Client: The target is complement C1q 4 from Otomorpha, possibly just one domain: MKGKGVVLFFVLPLVLGQERTFSWDGPGEQTLAPDPINHNRVAFSVGLTDRRRCIGPLRTATNVIYQSIFINIGEAYNSSTGVFTVPRSGVYNLAFTVFSDAGSPGAALAVCVSIRRNSVALAALREIYDQDQEDQATAVLLVQLSAGDRITISLQAGCWICDDQNHYNTFSGFLLYATE

My starting design is a 93-residue minibinder: MKEVLSFRLYFEDKESGNRFSVYVVIYDFDVPEDKVEELKKELESRVEEVVKEIIKAHRKRKSGRKLSTEILQGVQRIIAAELLRLLRRLRRR

Predicted structure:
Amino acid sequence: MKGKGVVLFFVLPLVLGQERTFSWDGPGEQTLAPDPINHNRVAFSVGLTDRRRCIGPLRTATNVIYQSIFINIGEAYNSSTGVFTVPRSGVYNLAFTVFSDAGSPGAALAVCVSIRRNSVALAALREIYDQDQEDQATAVLLVQLSAGDRITISLQAGCWICDDQNHYNTFSGFLLYATE
Amino acid sequence: MKEVLSFRLYFEDKESGNRFSVYVVIYDFDVPEDKVEELKKELESRVEEVVKEIIKAHRKRKSGRKLSTEILQGVQRIIAAELLRLLRRLRRR
């Protein structure tokens, strides 16, 4: 138990830049003229919806738009398009979680989503769930990205996801360190 | 884009019967090929250990936070911290 839980807590707040060291643009702070991206912290955490709703099934792959913003440091996630636009080249930790909702007798719930960089799939979660169980799948990626890359979650044709105000489906990411 | 390693782990919360899967994939890192399996096994072990602890702690605390959120955040933290540490060790060799 020692150290493992402590390391987990310290790493996330430090990387996300939620700690004390962030400055604001107050009048007394001009001696530390920040870089244009002076906090160099890029982090987002978004949920699918604040209300009960489903997306899909659709005939074509569709970009998932996460409408509930928990964190959007650097304002690089666009909740209107569902796109995280990489503001700074670097190594990123990206993650998403999906939740199965087996609502109808005889229906298998197929969770079929992929995380994409531009037009290229980086990873996919494809889970077939029994009707009488609630199952969750999480993907975590470590990847070097270039400024301007577009990161999206794509729902595959014929699949669907459902959520409610409990935010079972989430998408998040943060900059571990810049490479430029 | 080049995949360096990936793995998938499955867990069950025996009280609820709910099942969880965790998929980890790492791209575009210069890891010596003879060290990839070692790194994969170390990450698998750390992720498995952390997720089991999260499930156990969530059960005891009856936390208001969703278990899926705790798992995602815990795995993200481990991957961030452990991989960078391990990659720096491997590169110096």
């Amino acid at each position: 138990m020692k150290g493992k839980g402590v390391v987990l807590f310290f790493v996330l707040p430090l990387v996300l830049g939620q700690e004390r060291t962030f400055s604001w643009d107050g009048p007394g702070e001009q001696t530390l003229a920040p870089d244009p991206i002076n906090h160099n912290r890029v982090a987002f955490s978004v949920g699918l919806t604040d209300r009960r709703r489903c997306i899909g099934p659709l005939r074509t792959a569709t970009n998932v738009i996460y409408q509930s913003i928990f964190i959007n440091i650097g304002e690089a996630y666009n909740s209107s398009t569902g796109v995280f636009t990489v503001p700074r080249s670097g190594v990123y930790n990206l993650a998403f979680t999906v939740f199965s909702d087996a609502g109808s007798p005889g229906a298998a719930l197929a969770v079929c989503v992929s995380i994409r960089r531009n037009s290229v799939a980086l990873a996919a979660l494809r889970e077939i769930y029994d009707q009488d169980q609630e199952d969750q799948a999480t993907a975590v990626l470590l990847v070097q990205l270039s400024a301007g890359d577009r990161i999206t979650i794509s729902l595959q044709a014929g699949c669907w996801i459902c959520d409610d105000q409990n935010h079972y489906n989430t998408f998040s990411g943060f900059l571990l360190y810049a490479t430029e | 884009m080049k995949e360096v390693l990936s793995f998938r782990l499955y867990f069950e919360d025996k009280e609820s019967g709910n099942r969880f899967s965790v998929y980890v994939v790492i791209y575009d890192f210069d890891v010596p090929e003879d060290k990839v399996e070692e790194l994969k096994k170390e990450l698998e072990s750390r992720v498995e250990e952390v997720v089991k602890e999260i499930i156990k702690a969530h059960r005891k605390r009856k936390s208001g936070r969703k278990l899926s959120t705790e798992i995602l955040q815990g795995v993200q933290r481990i991957i961030a911290a452990e991989l960078l540490r391990l990659l720096r060790r491997l590169r110096r060799r």

Where does it sit?

Consultant: Its second strand pairs with the target strand from Q136 to L142, while its second helix covers a largely nonpolar face including target A95, V140 and L176. Every structure and verdict here comes from computation, with no affinity measured.

Client: What about V25→K? That valine pairs its backbone with target V140 and L142.

Consultant: The mutant is disfavored by the calculation. The backbone bonds survive, but the binder shifts. Burying a charge beside nonpolar target residues is probably costly.

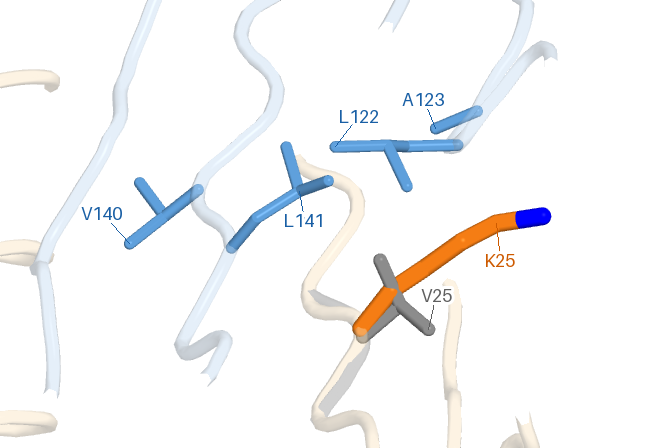
V25→K near target L122, V140 and L141, with the old binder overlaid on the new pose (old side chain gray, new orange, target blue). In every panel, a dashed line is a polar contact in that particular model; a bond that most other predictions lack is treated as absent in the text.

Client: And Y27→M, V50→I and L84→R? Y27 touches target L122 and V143, V50 has no lasting contact, and L84 rests on target L176 and Y177.

Consultant: They are strongly disfavored. M27 keeps the packing but loses a hydrogen bond to target L122, and R84 leaves its patch. Losing that nonpolar cover may matter, though no change is isolated.

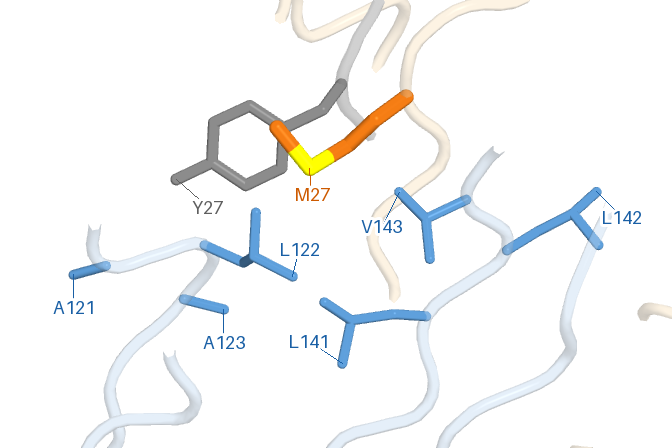
Y27→M beside target L122 and V143.

Client: M1 lies against target R117 and L122. How does M1→F fare?

Consultant: The calculation disfavors it. The ring also reaches target V120, while binder L84 loses target L176, so a local gain may carry a distant cost.

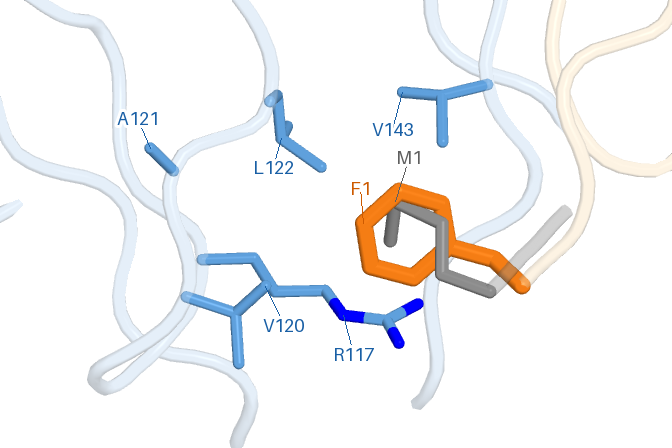
M1→F near target R117, V120 and L122.

Client: Suppose I combine G17→S, V24→A and R77→E? G17 and V24 graze target Q133 and V140, respectively, and R77 contacts target L8 and V11.

Consultant: This mutant is disfavored. Both strand positions remain marginal, and E77 gives up arginine's packing and its hydrogen bond to target L8, a possible cause.

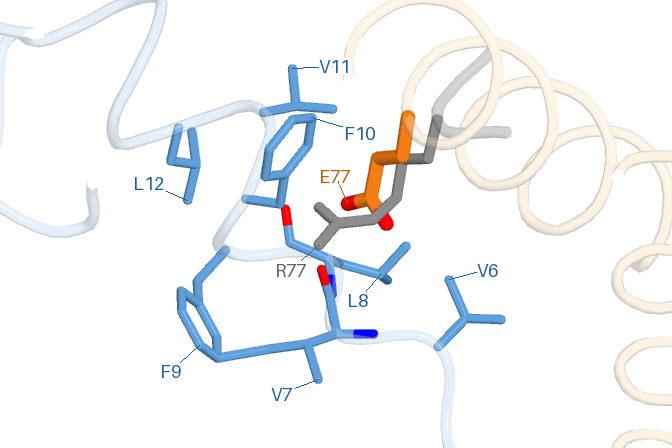
R77→E alongside target V6 through L12.

Client: What if the light contact with target V140 gets a larger side chain, V24→F?

Consultant: That is disfavored by the calculation. F24 does settle against target V140, but binder R19 loses its hydrogen bond to target Q133 and its salt bridge to target D135, which may outweigh the packing.

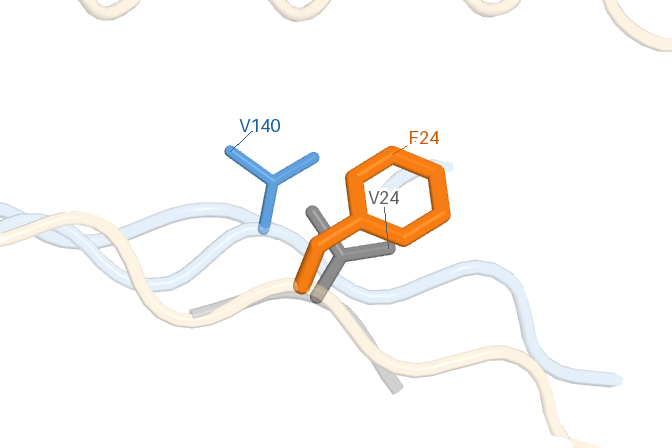
V24→F beside target V140.

Client: How about R19→I, L72→I and Q73→L? R19 makes those polar links, L72 sits on target A95, F96, T97 and T138, and Q73 has no stable partner.

Consultant: The calculation strongly disfavors this mutant and cannot place it reliably. Removing a salt bridge while reshaping a packed helix residue could be responsible.

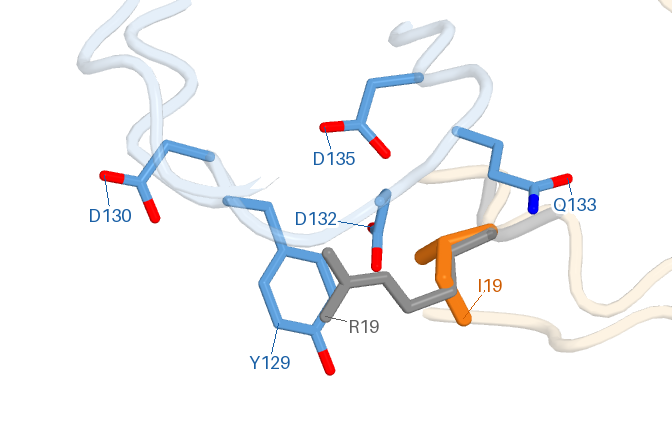
R19→I with target Q133 and D135.

Client: And F29→V, Q73→R and L83→H? Loop residue F29 touches target V91 and L142. On the helix, Q73 is free and L83 meets target L142.

Consultant: This mutant is strongly favored and becomes the best design so far. V29 adds target V143, H83 packs against and hydrogen-bonds to target Y177, and R73 finds no steady partner. As the binder shifts, its strand pairing extends to target Q144 and its L87 reaches target Y177. A smaller loop residue may allow closer seating, but the credit belongs to the set.

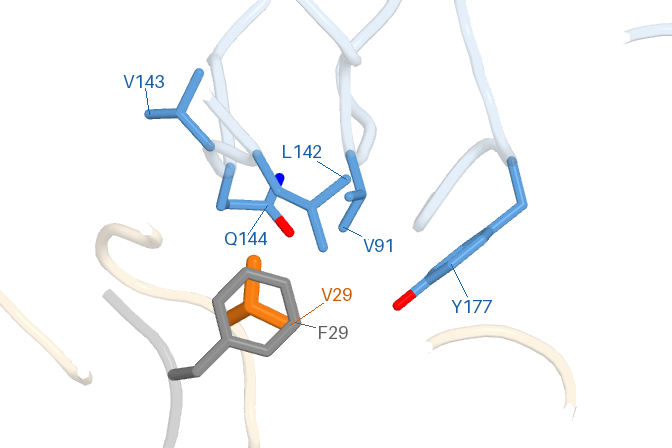
F29→V among target V91, L142 and V143.

Client: From there, what of K66→N, L72→I and Q76→L? K66 touches target N166 and Y168, L72 the patch around target A95, and Q76 hydrogen-bonds to target N93.

Consultant: The calculation disfavors them. N66 bonds to the target backbone at N166 and H167, but I72 loses target A95 and F96, and L76 packs without hydrogen bonds. Leucine's shape and glutamine's amide may suit this face better.

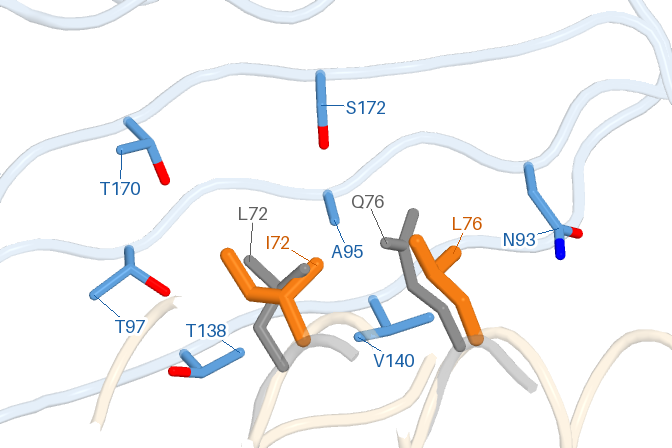
Q76→L and L72→I over target N93, A95, T97 and T138.

Client: I79 now contacts target V140 and L142. What does I79→F do?

Consultant: It is strongly disfavored. F79 retains only target V140, the binder moves, and H83 loses its hydrogen bond to target Y177. The ring is probably too bulky here.

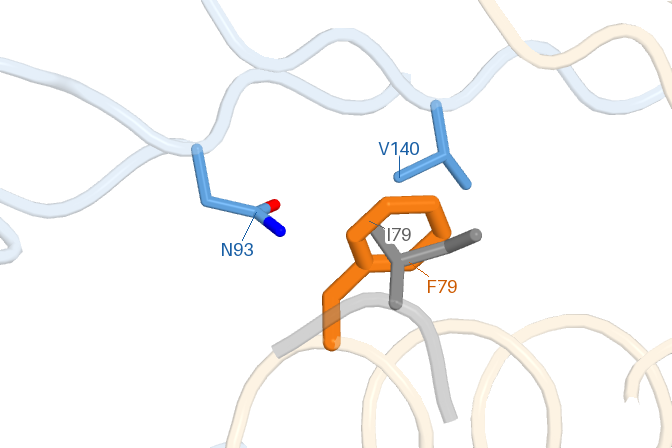
I79→F near target N93 and V140, with the old binder overlaid on the new pose.

Client: And Y27→I? The tyrosine lies against target L122, L141 and V143, and hydrogen-bonds to the L122 backbone.

Consultant: The calculation favors it, making this the best design so far. I27 loses that bond and target L141 but keeps the other packing and the strand pairing, while binder Y23 regains target L125. A compact, beta-branched residue plausibly suits this strand.

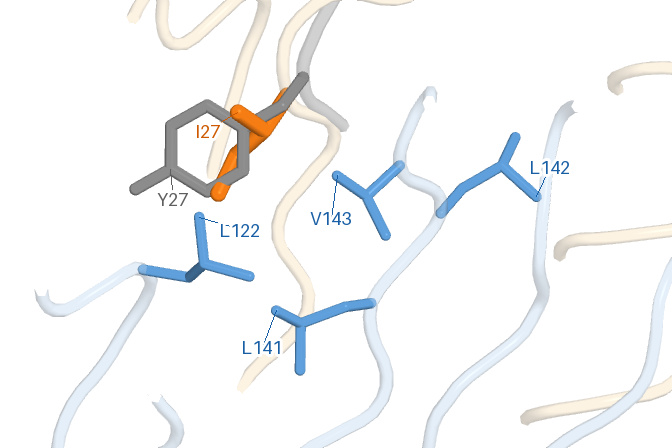
Y27→I beside target L122, L141 and V143.

Client: Keeping I27, what about R19→K, Y23→T and R73→E? R19 engages target Q133 and D135, Y23 covers target L125 and A139, and R73 now touches target F10.

Consultant: The calculation is indifferent, so these are not kept. Of those partners only target A139 remains, yet the strand pairing holds and binder I79 regains target V140. The backbone may carry much of this stretch.

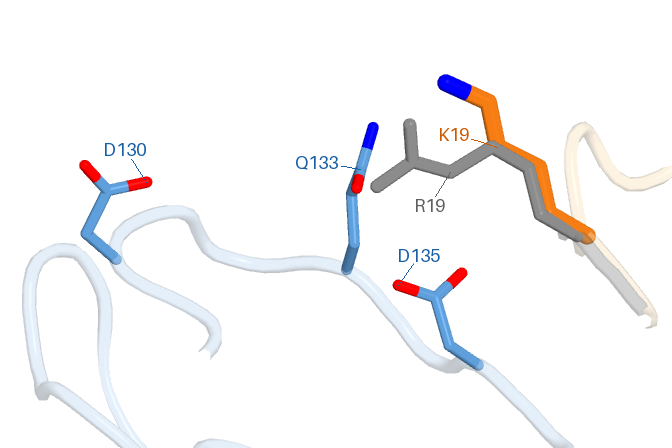
R19→K near target D130, Q133 and D135.

Client: What happens with R8→L, Y23→G and S68→N? R8 forms a salt bridge with target E127, Y23 covers target L125 and A139, and S68 brushes target T97 and Q136.

Consultant: The mutant is strongly disfavored, with no trustworthy placement. Glycine may loosen the pairing strand, and leucine cannot replace the salt bridge, but their effects are inseparable here.

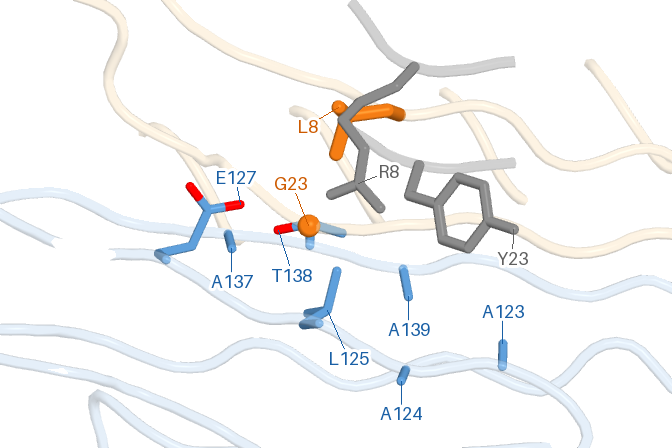
Y23→G and R8→L overlaid on the earlier pose, near target L125, E127 and A139.

Client: And M1→W, K66→S and V75→I? M1 touches target L122, K66 holds the target loop from N166 to Y168, and V75 meets target V140.

Consultant: They are disfavored by the calculation. W1 and I75 gain no partners as the binder shifts, and S66 only skims target N166. Serine may be too short to hold that loop.

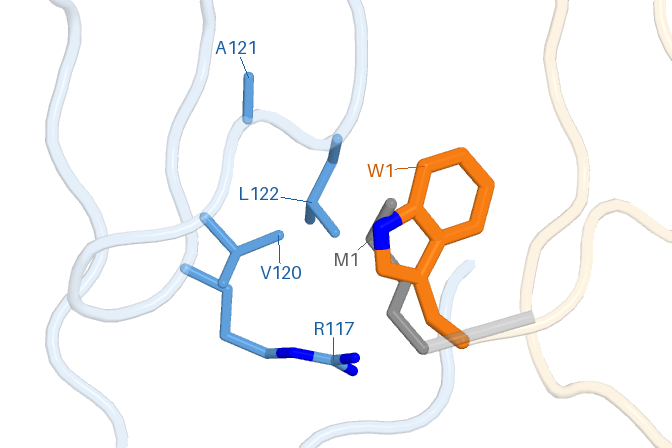
M1→W near target R117, V120 and L122.

Client: How do Y10→H, S68→L and R77→V fare? Y10 grazes target E127, S68 grazes target T97 and Q136, and R77 now lacks a steady contact.

Consultant: The calculation disfavors this mutant. H10 hydrogen-bonds to target E134 and L68 nestles against target T97 and Q136, though binder R19 loses packing with target D135. These contacts do not readily explain the result.

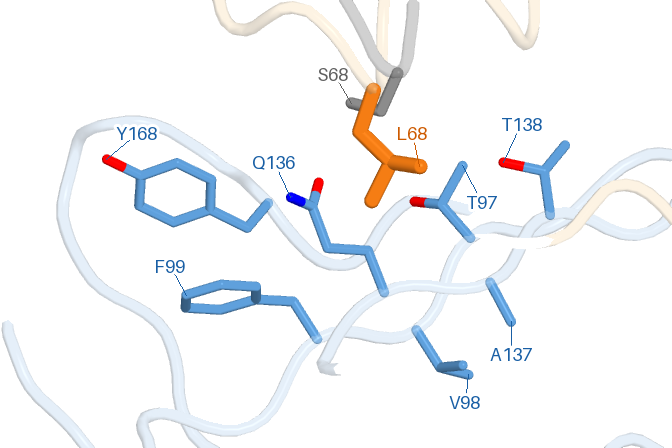
S68→L beside target T97 and Q136.

Client: What about Y23→N, A81→I and L87→F? Y23 lies on target L125 and A139, A81 has no regular partner, and L87 touches target Y177.

Consultant: That combination is disfavored. N23 and F87 keep those partners, and N23 adds a hydrogen bond to target T138, but binder A80 loses target L176. That loss, or asparagine's weak preference for strands, could contribute.

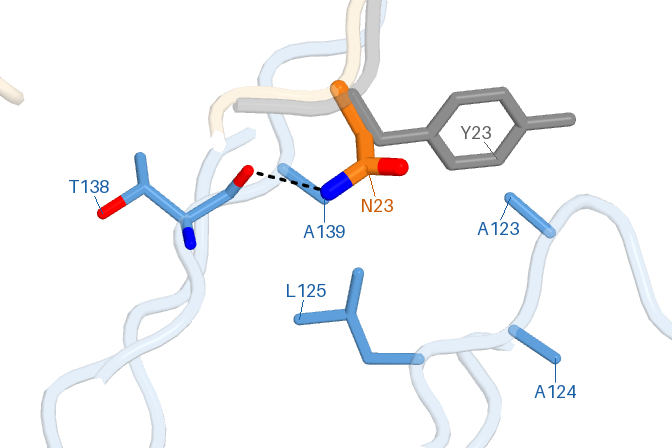
Y23→N near target L125, T138 and A139.

Client: And L87→R alone, at that contact with target Y177?

Consultant: It is neither favored nor disfavored, so L87 stays. Arginine still leans on target Y177, probably because its long side chain can substitute for leucine's surface.

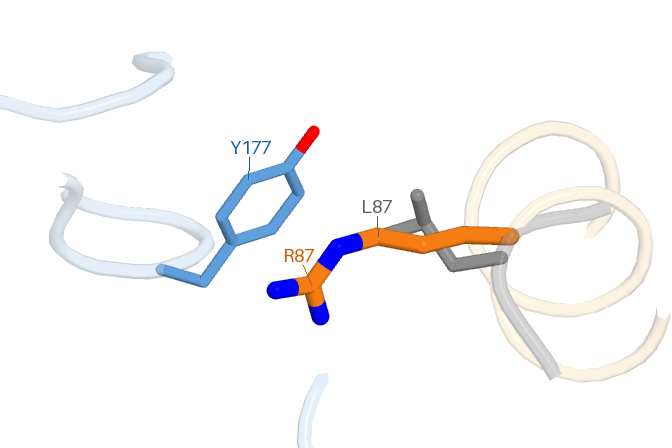
L87→R beside target Y177.

Client: What if L87→R comes with H58→S and H83→F? H58 has no lasting contact, while H83 touches target L142 and hydrogen-bonds to target Y177.

Consultant: The calculation rates it about level, and the changes are not kept. F83 and R87 preserve the packing, and binder L72 and I79 gain contacts while V29 and A80 lose some. The histidine's hydrogen bond appears dispensable in this combination.

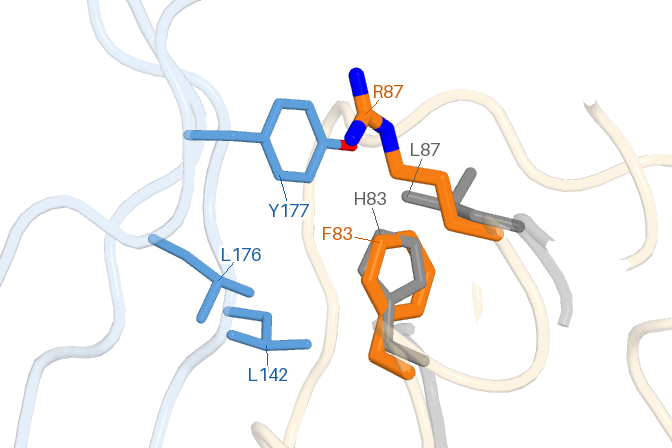
H83→F and L87→R near target L142, L176 and Y177.

Client: Which design is best overall?

Consultant: The one carrying Y27→I, F29→V, Q73→R and L83→H, strongly favored over the start and with a confidently predicted interface: MKEVLSFRLYFEDKESGNRFSVYVVIIDVDVPEDKVEELKKELESRVEEVVKEIIKAHRKRKSGRKLSTEILRGVQRIIAAEHLRLLRRLRRR

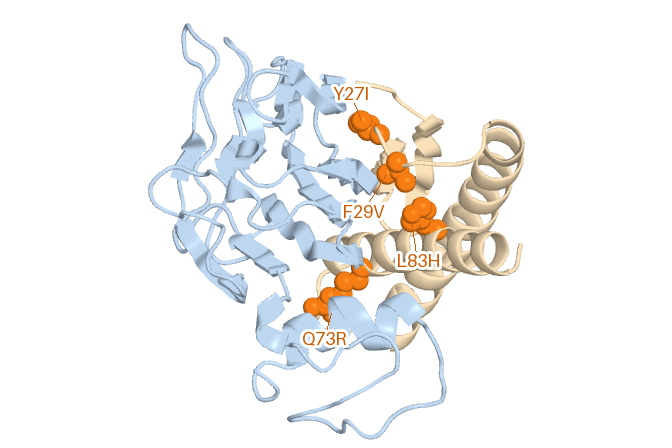
The final complex, with the target pale blue, the binder pale orange and side chains differing from the start as orange spheres.

Client: So what does this target want from a binder?

Consultant: The predictions favor a strand, binder residues 19 to 27, paired along target Q136 to Q144, with compact nonpolar I27 and V29 at its end. On the helix, the preferred design has L72 near target A95, the Q76 amide at target N93, modestly sized I79 on target L142, and L84 over target L176 and Y177. Binder position 83 appears to accept histidine or phenylalanine, and 87 leucine or arginine.

They argue against lysine at binder position 25 and phenylalanine at 1, 24 or 79. Less certainly, since these came in combinations, they discourage glycine in the pairing strand, arginine at 84, and losing the contacts of binder R8 or K66. Extra contacts alone do not ensure better predicted binding.